How does a small antibody domain sit on a flat patch of protein? Our target is elongation factor 1-beta from Archaea, a protein that helps recharge elongation factor 1-alpha during protein synthesis. The binder is a nanobody, a single antibody domain with three variable loops, CDR1 to CDR3, on a framework. Both chains are numbered sequentially from their first residue. Everything here, structures and binding effects alike, comes from calculation; nobody has measured any of it.

The target's sequence: MGNVLVILRILPNSPDVDLDQLMERVKKTLPEKIVVREYKKEDMAFGLKSILVGLTMPDEEGYTETLEDKIRNVEGVEDITIENITRIL

The starting nanobody, our first parent: QVKLQESGGGLVQPGESLTLSCAVSVRKFTPYNSGWYRQAPGKQREMVASIVSPGLTFYLDSVKGRFTVSRDNTKNTVKLQMNSLKPEDTAIYYCNANFQRKGKAEPYWGQGTQVTVSS

Where does this parent touch the target? It is modelled lying across strands and the loop after them. From CDR2, F58 rests on the target's L5, I7, R37, E38 and G54, while L56 covers E38, Y39 and L52, V52 meets I7, and S53 hydrogen-bonds to K40. In CDR1, Y32 lies against I7, E83 and N84 and hydrogen-bonds to E83. In CDR3, the side chain of Q100 hydrogen-bonds to the backbone of E83. The framework helps too: M47 pairs backbone to backbone with I88, Y37 bonds to the backbone of R87, and K64 forms a salt bridge with E38.

Does Q100Y, a swap in CDR3, leave the binder's predicted affinity intact? No, it is predicted to drop sharply, and the parent stays. Q100 had that bond to the backbone of the target's E83. With Y100, the model finds no placement it trusts, so we cannot say what the tyrosine touches. The contacts leave the reason open.

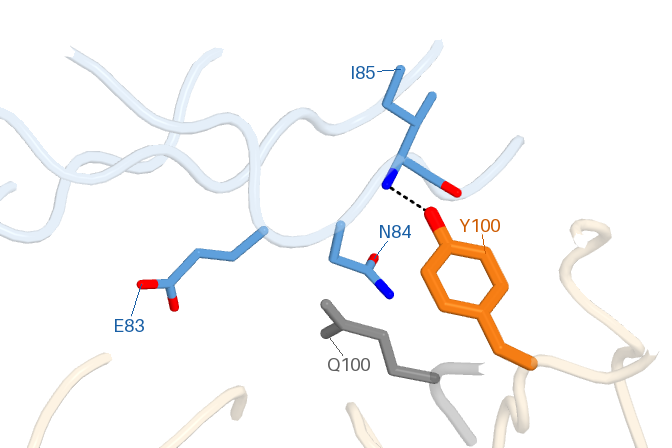
Q100Y on the binder, with the old side chain in gray, the new one in orange and the target's E83, N84 and I85 in blue. Only one of the repeated predictions is pictured each time, with dashes for its possible hydrogen bonds; only those that persist from model to model count as bonds in the text.

Does N33S+F58E+A105G favour or disfavour binding to the target? It is predicted to disfavour it strongly, so the parent is unchanged. N33 in CDR1 and A105 in CDR3 made only faint contacts, near the target's N84, I85 and T86. F58 had much more to lose, with five target residues around it. The variant has no reliable modelled pose. A charged glutamate probably suits the oily L5 and I7 poorly, though three swaps arrived together and none can be blamed alone.

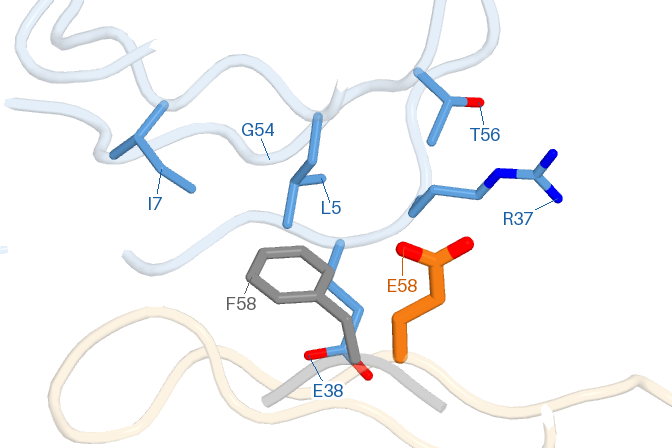
F58E on the binder, beside the target's L5, I7, R37, E38, G54 and T56.

Does F58H hurt or help the binder's binding to the target? It hurts, by a wide margin in the prediction, and the parent holds its place. This time position 58 changes alone. F58 covered the target's L5, I7, R37, E38 and G54; H58 is given no dependable position. Histidine keeps a ring, but a smaller and more polar one, which may cover the oily part of this patch less well.

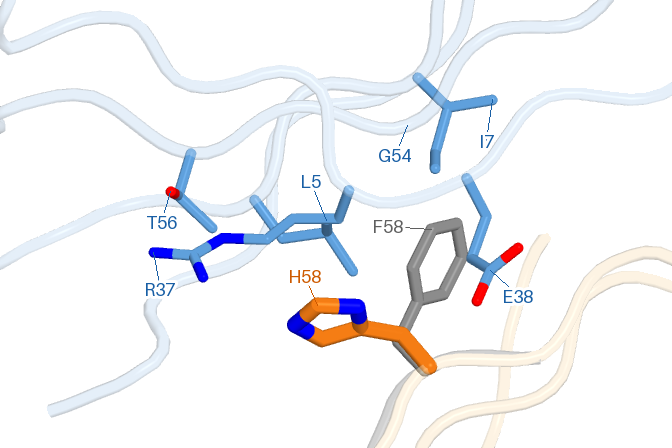
F58H laid onto the earlier design's pose, with the target's L5, I7, R37, E38, G54 and T56.

What does F58Y+Q100Y+P107E do to the binder's affinity for the target? It is predicted to raise it, and this variant becomes the parent. Y58 now lies on the target's L5, R37, T56 and I88, giving up I7, E38 and G54. Y100 trades one hydrogen bond for broad contact with I82, E83, N84 and I85. At 107, in CDR3, neither proline nor glutamate holds a lasting contact. Elsewhere M47 reaches T86, P54 reaches E42 and L56 reaches I7, while Y32 loses its contacts with I7 and E83. Two large aromatic rings plausibly cover the surface well, yet Q100Y alone fared badly. The gain therefore belongs to the combination, and we cannot tell which partner matters.

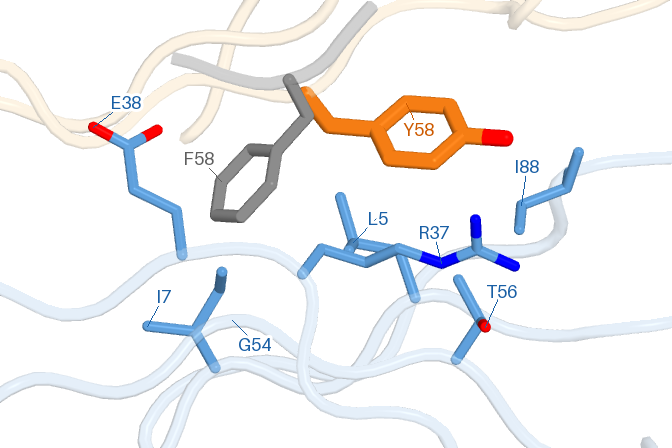
F58Y on the binder, near the target's L5, I7, R37, E38, G54, T56 and I88.

How should the L56I variant be ranked against the parent in binding the target? Far below it, according to the prediction, so the parent remains. In CDR2, L56 touches the target's I7, E38, Y39, L52 and V53. I56 is just as oily and the same size, but its pose cannot be trusted. Since polarity and bulk barely change, the difference may lie in the side chain's shape.

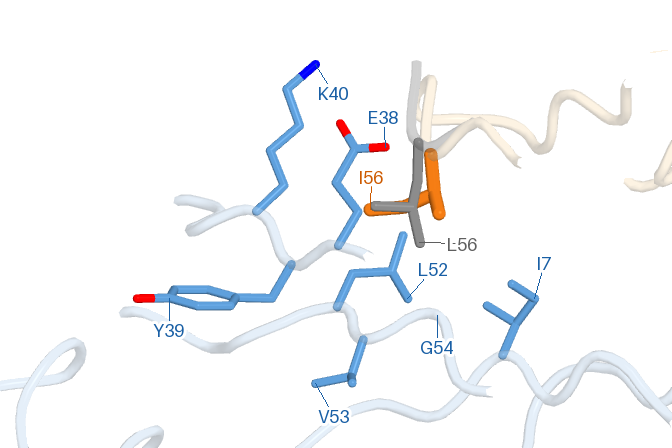
L56I on the binder, with the target's I7, E38, Y39, K40, L52, V53 and G54.

Is the N33L variant predicted to improve on the parent? No, it is a large step backward, and the parent is kept. N33, in CDR1, sits against the target's N84. L33 has no convincing modelled position. One polar residue beside another is a comfortable match, and an oily leucine probably gives that up.

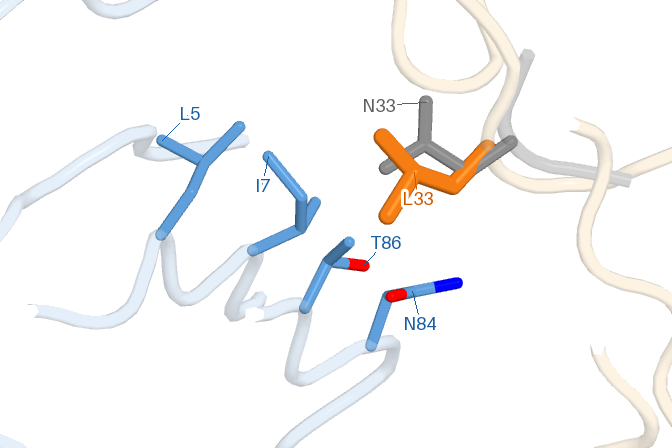
N33L laid onto the earlier design's pose, with the target's L5, I7, N84 and T86.

Does A105S leave the binder's predicted affinity intact? No, it is predicted to increase, and the serine variant becomes the parent. A105, in CDR3, only grazed the target's I85. The S105 side chain hydrogen-bonds to the backbone of I85, and N98 gains a backbone hydrogen bond to N84. In exchange, T57 loses its hydrogen bonds to E38, and Y58 leaves T56. The likeliest reason is the small hydroxyl group, which lets position 105 form a bond that alanine's side chain cannot.

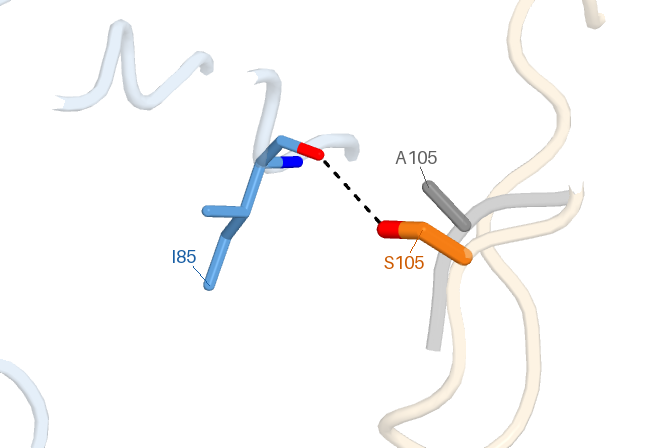
A105S on the binder, beside the target's I85.

Does Y100E favour or disfavour binding to the target? It is predicted to disfavour it strongly, so the parent stands. Y100 lies over the target's I82, E83, N84 and I85; E100 merely brushes the last three. The bonds from N98 to N84 and from S105 to I85 vanish too, although T57 recovers its bonds to E38 and Y58 returns to T56. Glutamate brings no aromatic surface, and its negative charge probably sits badly near the target's E83.

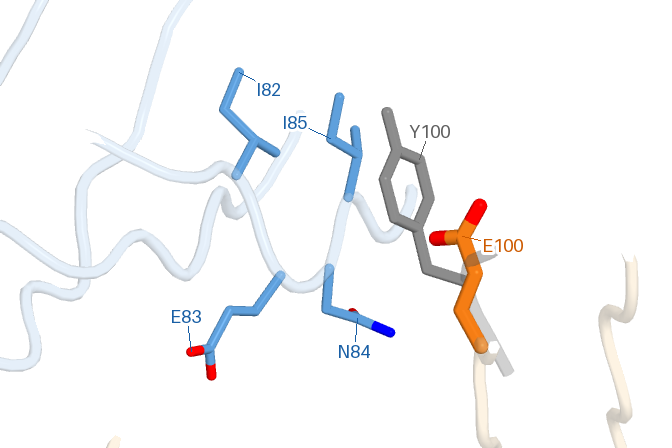
Y100E on the binder, with the target's I82, E83, N84 and I85.

Does N33L+V52D+P54G hurt or help binding to the target? It hurts, and the predicted loss is large; the parent is retained. In the parent, N33 meets the target's N84, V52 meets I7, and P54 meets K40, E42 and L52. None of the replacements has a trustworthy pose. N33L did badly alone on the previous parent, so it may contribute here, but this variant cannot divide the blame.

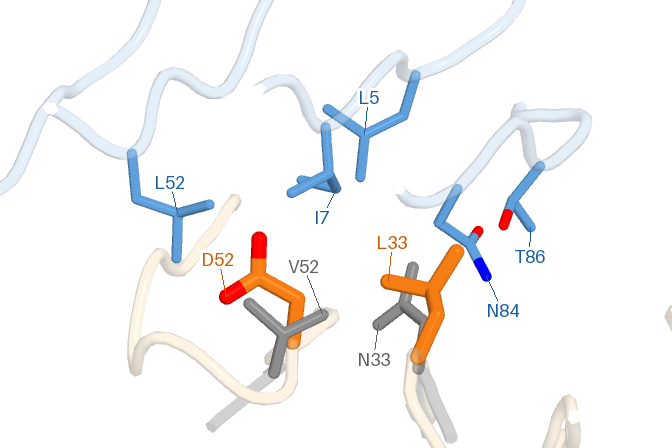
N33L and V52D laid onto the earlier design's pose, with the target's L5, I7, L52, N84 and T86.

What does P54G do to the binder's affinity for the target? Nothing meaningful: predicted affinity holds steady, and the parent keeps its proline. P54, in CDR2, touches the target's K40, E42 and L52, and G54 keeps only light contact with them. Meanwhile L56 picks up K40, which may make up for some of the loss.

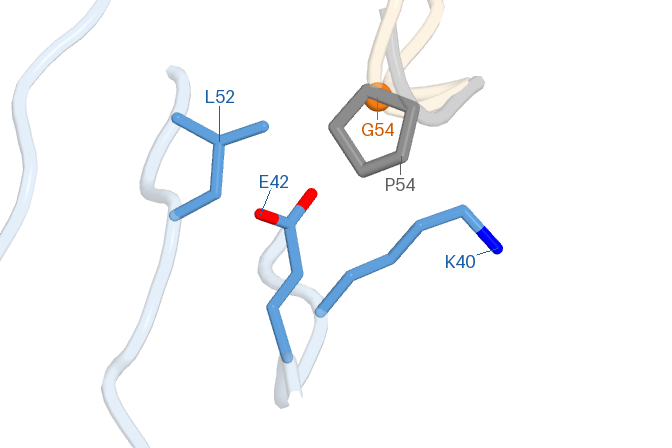
P54G on the binder, beside the target's K40, E42 and L52.

How should N33L rank now, against a parent that carries S105? Far below it, by prediction, so the parent stays. L33 has only light contact with the target's N84 and T86. Y32 gains I7, E83 and N84, but N98 loses its backbone bond to N84, and Y100 leaves I82 and N84. Leucine's lack of polarity again seems a poor match for N84, and the new Y32 contacts do not appear to compensate.

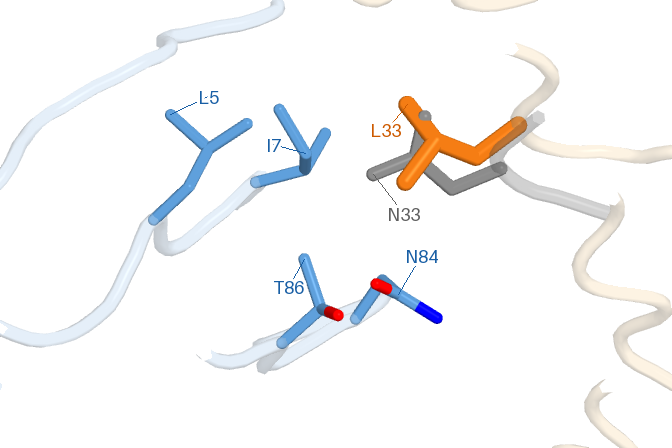
N33L on the binder carrying S105, with the target's L5, I7, N84 and T86.

Is F29I+N33L+P54G predicted to be an improvement on the parent? No, it is a step backward, and the parent is unchanged. F29, in CDR1, has no settled contact before or after the swap. L33 moves from the target's N84 to T86, and G54 only skims K40 and E42. Y32 regains I7 and E83, while N98 loses its backbone bond to N84 and Y100 leaves I82 and I85. P54G alone was neutral and N33L alone was costly, so N33L is a reasonable suspect, though F29I has not been tested by itself.

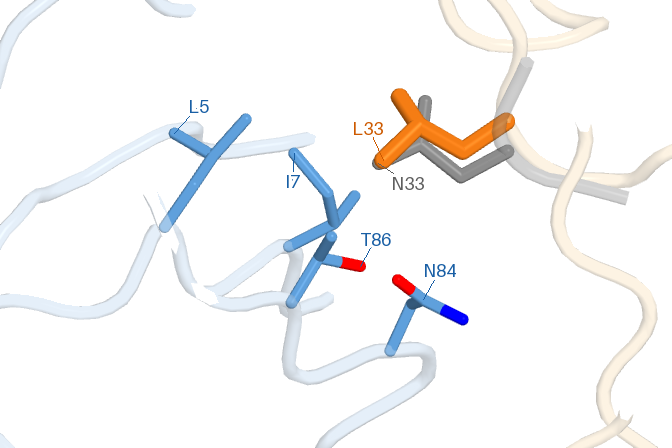
N33L within F29I+N33L+P54G, with the target's L5, I7, N84 and T86.

Does T30R+N33L+G55D leave predicted affinity intact? No, it is predicted to fall sharply, and the parent remains. T30 in CDR1 and G55 in CDR2 had no lasting contact with the target; N33 had N84. The variant's pose is too uncertain to read. N33L could account for much of the loss, but the two new charges have not been separated from it.

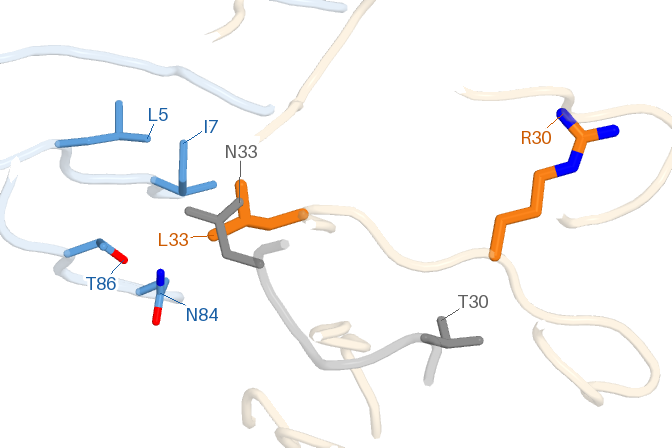
N33L and T30R on the binder, with the target's L5, I7, N84 and T86.

Does N33T+S53Q+Y58W favour or disfavour binding to the target? It is predicted to disfavour it strongly, so the parent stays. On paper the contacts look respectable: T33 hydrogen-bonds to the target's N84, Q53 hydrogen-bonds to E42, and W58 covers L5 and I88 just as Y58 did. Nearby, P54 loses E42 and L52, and L56 loses Y39. Those losses hardly seem enough to explain so large a drop, and the three swaps cannot be untangled.

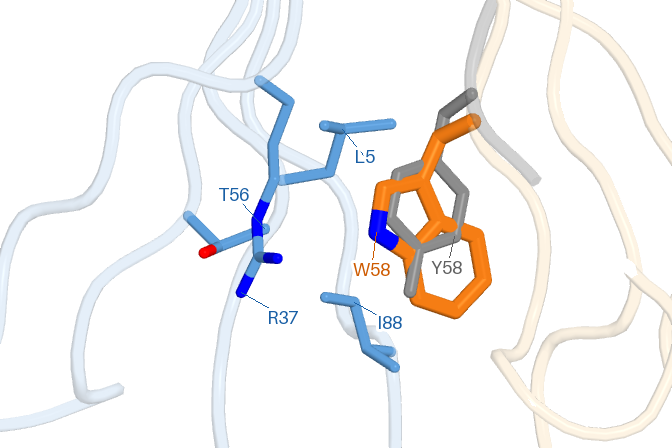
Y58W on the binder, beside the target's L5, R37, T56 and I88.

Does V52D hurt or help binding to the target? It hurts, with a large predicted loss, and the parent is kept. V52 sits against the target's I7, whereas D52 has only slight contact with I7 and L52. L56 gains K40 and Y58 gains T56, but N98 and S105 lose their bonds to N84 and I85. A negative charge beside oily residues is probably the trouble.

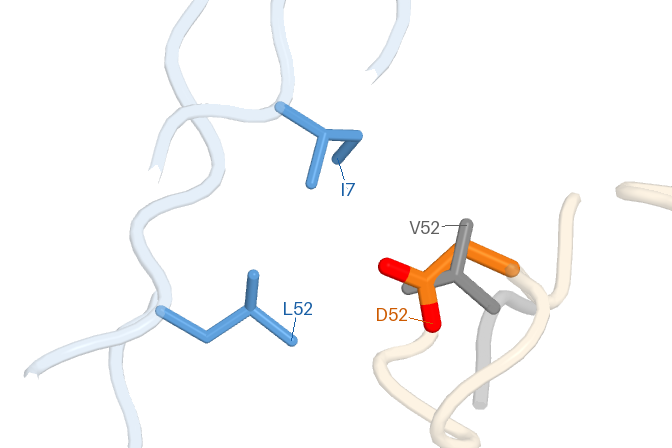
V52D on the binder, with the target's I7 and L52.

What does V52G+N98P+Y100E do to the binder's affinity for the target? It is predicted to lower it greatly, leaving the parent in place. V52 gives up I7, N98 gives up its backbone and side-chain hydrogen bonds to N84, and Y100 gives up its broad contact, all without a believable new pose. Y100E was already costly alone; what the other two add is unknown.

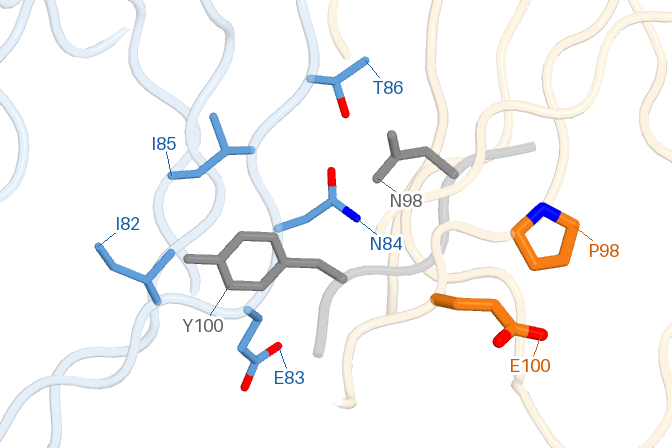
Y100E and N98P laid onto the earlier design's pose, with the target's I82, E83, N84, I85 and T86.

How should S53D+L56Y+Y58A be ranked against the parent in binding the target? Far below it, by prediction, and the parent stands. The whole binder shifts. D53 makes slight contact with the target's I7 and L52, Y56 keeps only R37 of any substance, and A58 touches nothing lasting. Y37 loses its bond to R87, and M47 loses both L5 and its backbone pairing with I88. Alanine is too small to replace tyrosine's coverage, which may contribute, but the swaps came together.

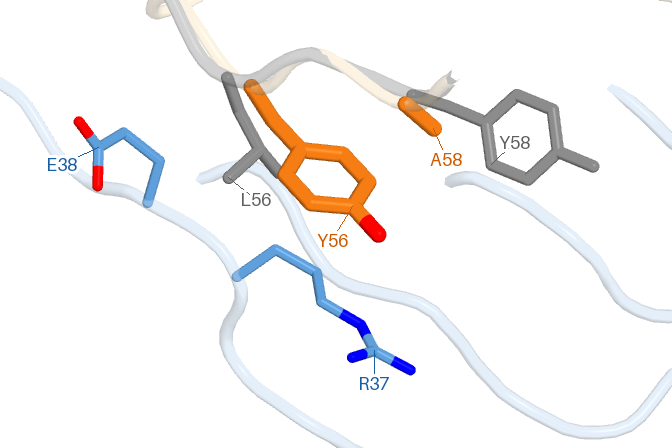
L56Y and Y58A, with the old binder laid onto the new pose, beside the target's R37 and E38.

Is the N33G variant predicted to be an improvement on the parent? No, it is a large step backward, so the parent is unchanged. N33 rests on the target's N84; G33 has no pose worth trusting. Glycine has no side chain to offer N84, which probably matters here.

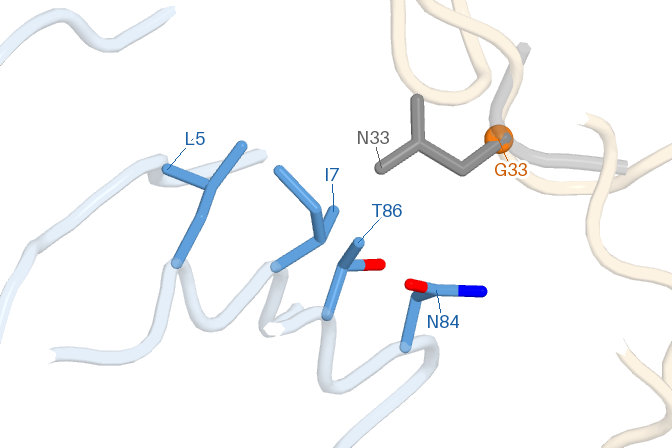
N33G laid onto the earlier design's pose, with the target's L5, I7, N84 and T86.

Does L56E+T57Y+Y100L leave predicted affinity intact? No, it is predicted to drop sharply, and the parent holds. L56 had five target neighbours, T57 a light touch on E38, and Y100 its four-residue patch. No reliable pose shows what replaces them. Glutamate at 56 would put a charge among oily residues, a plausible cost, but the shares stay unknown.

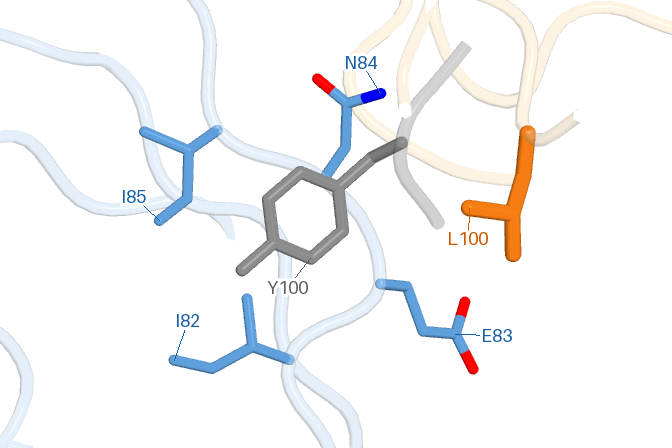
Y100L laid onto the earlier design's pose, with the target's I82, E83, N84 and I85.

So which design comes out on top? It is the parent carrying F58Y+Q100Y+P107E+A105S, predicted to bind far better than the start, with moderate confidence in its interface.

The best design's sequence: QVKLQESGGGLVQPGESLTLSCAVSVRKFTPYNSGWYRQAPGKQREMVASIVSPGLTYYLDSVKGRFTVSRDNTKNTVKLQMNSLKPEDTAIYYCNANFYRKGKSEEYWGQGTQVTVSS

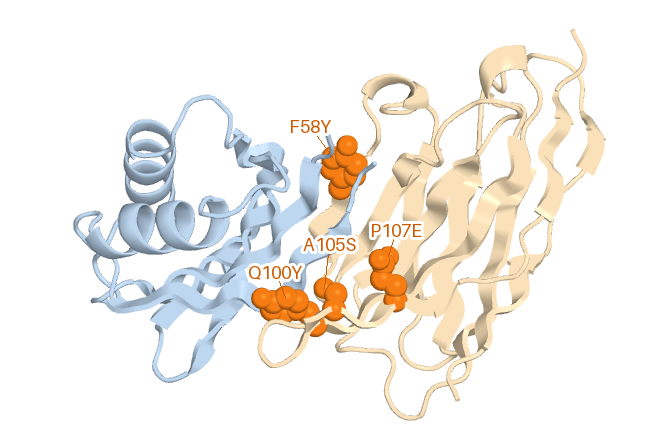
The whole complex, with the target in pale blue, the binder in pale orange and the side chains that differ from the start shown as orange spheres.

What, then, does this target want from a binder? The predictions favor an oily CDR2 face: V52 against the target's I7, and L56 over I7, Y39, L52 and V53. Aspartate at 52 is costly alone, and even isoleucine is a poor substitute at 56. Position 58 favors a large aromatic side chain over L5 and I88. Tyrosine serves in the best design, histidine alone does badly, and tryptophan has been seen only in a losing combination.

In CDR3, position 100 favors tyrosine across I82 to I85, but only in the right company, since the same swap failed on the starting design. Glutamate there is best avoided. Position 105 favors a small hydroxyl side chain that can bond to the backbone of I85, and N98 adds bonds to N84. In CDR1, position 33 favors asparagine beside N84; leucine and glycine each cost a great deal alone, while serine and threonine remain unresolved. Y37 and M47 anchor the framework side and were never varied. P54 looks tolerant, since glycine does about as well, and the value of E107 is still an open question.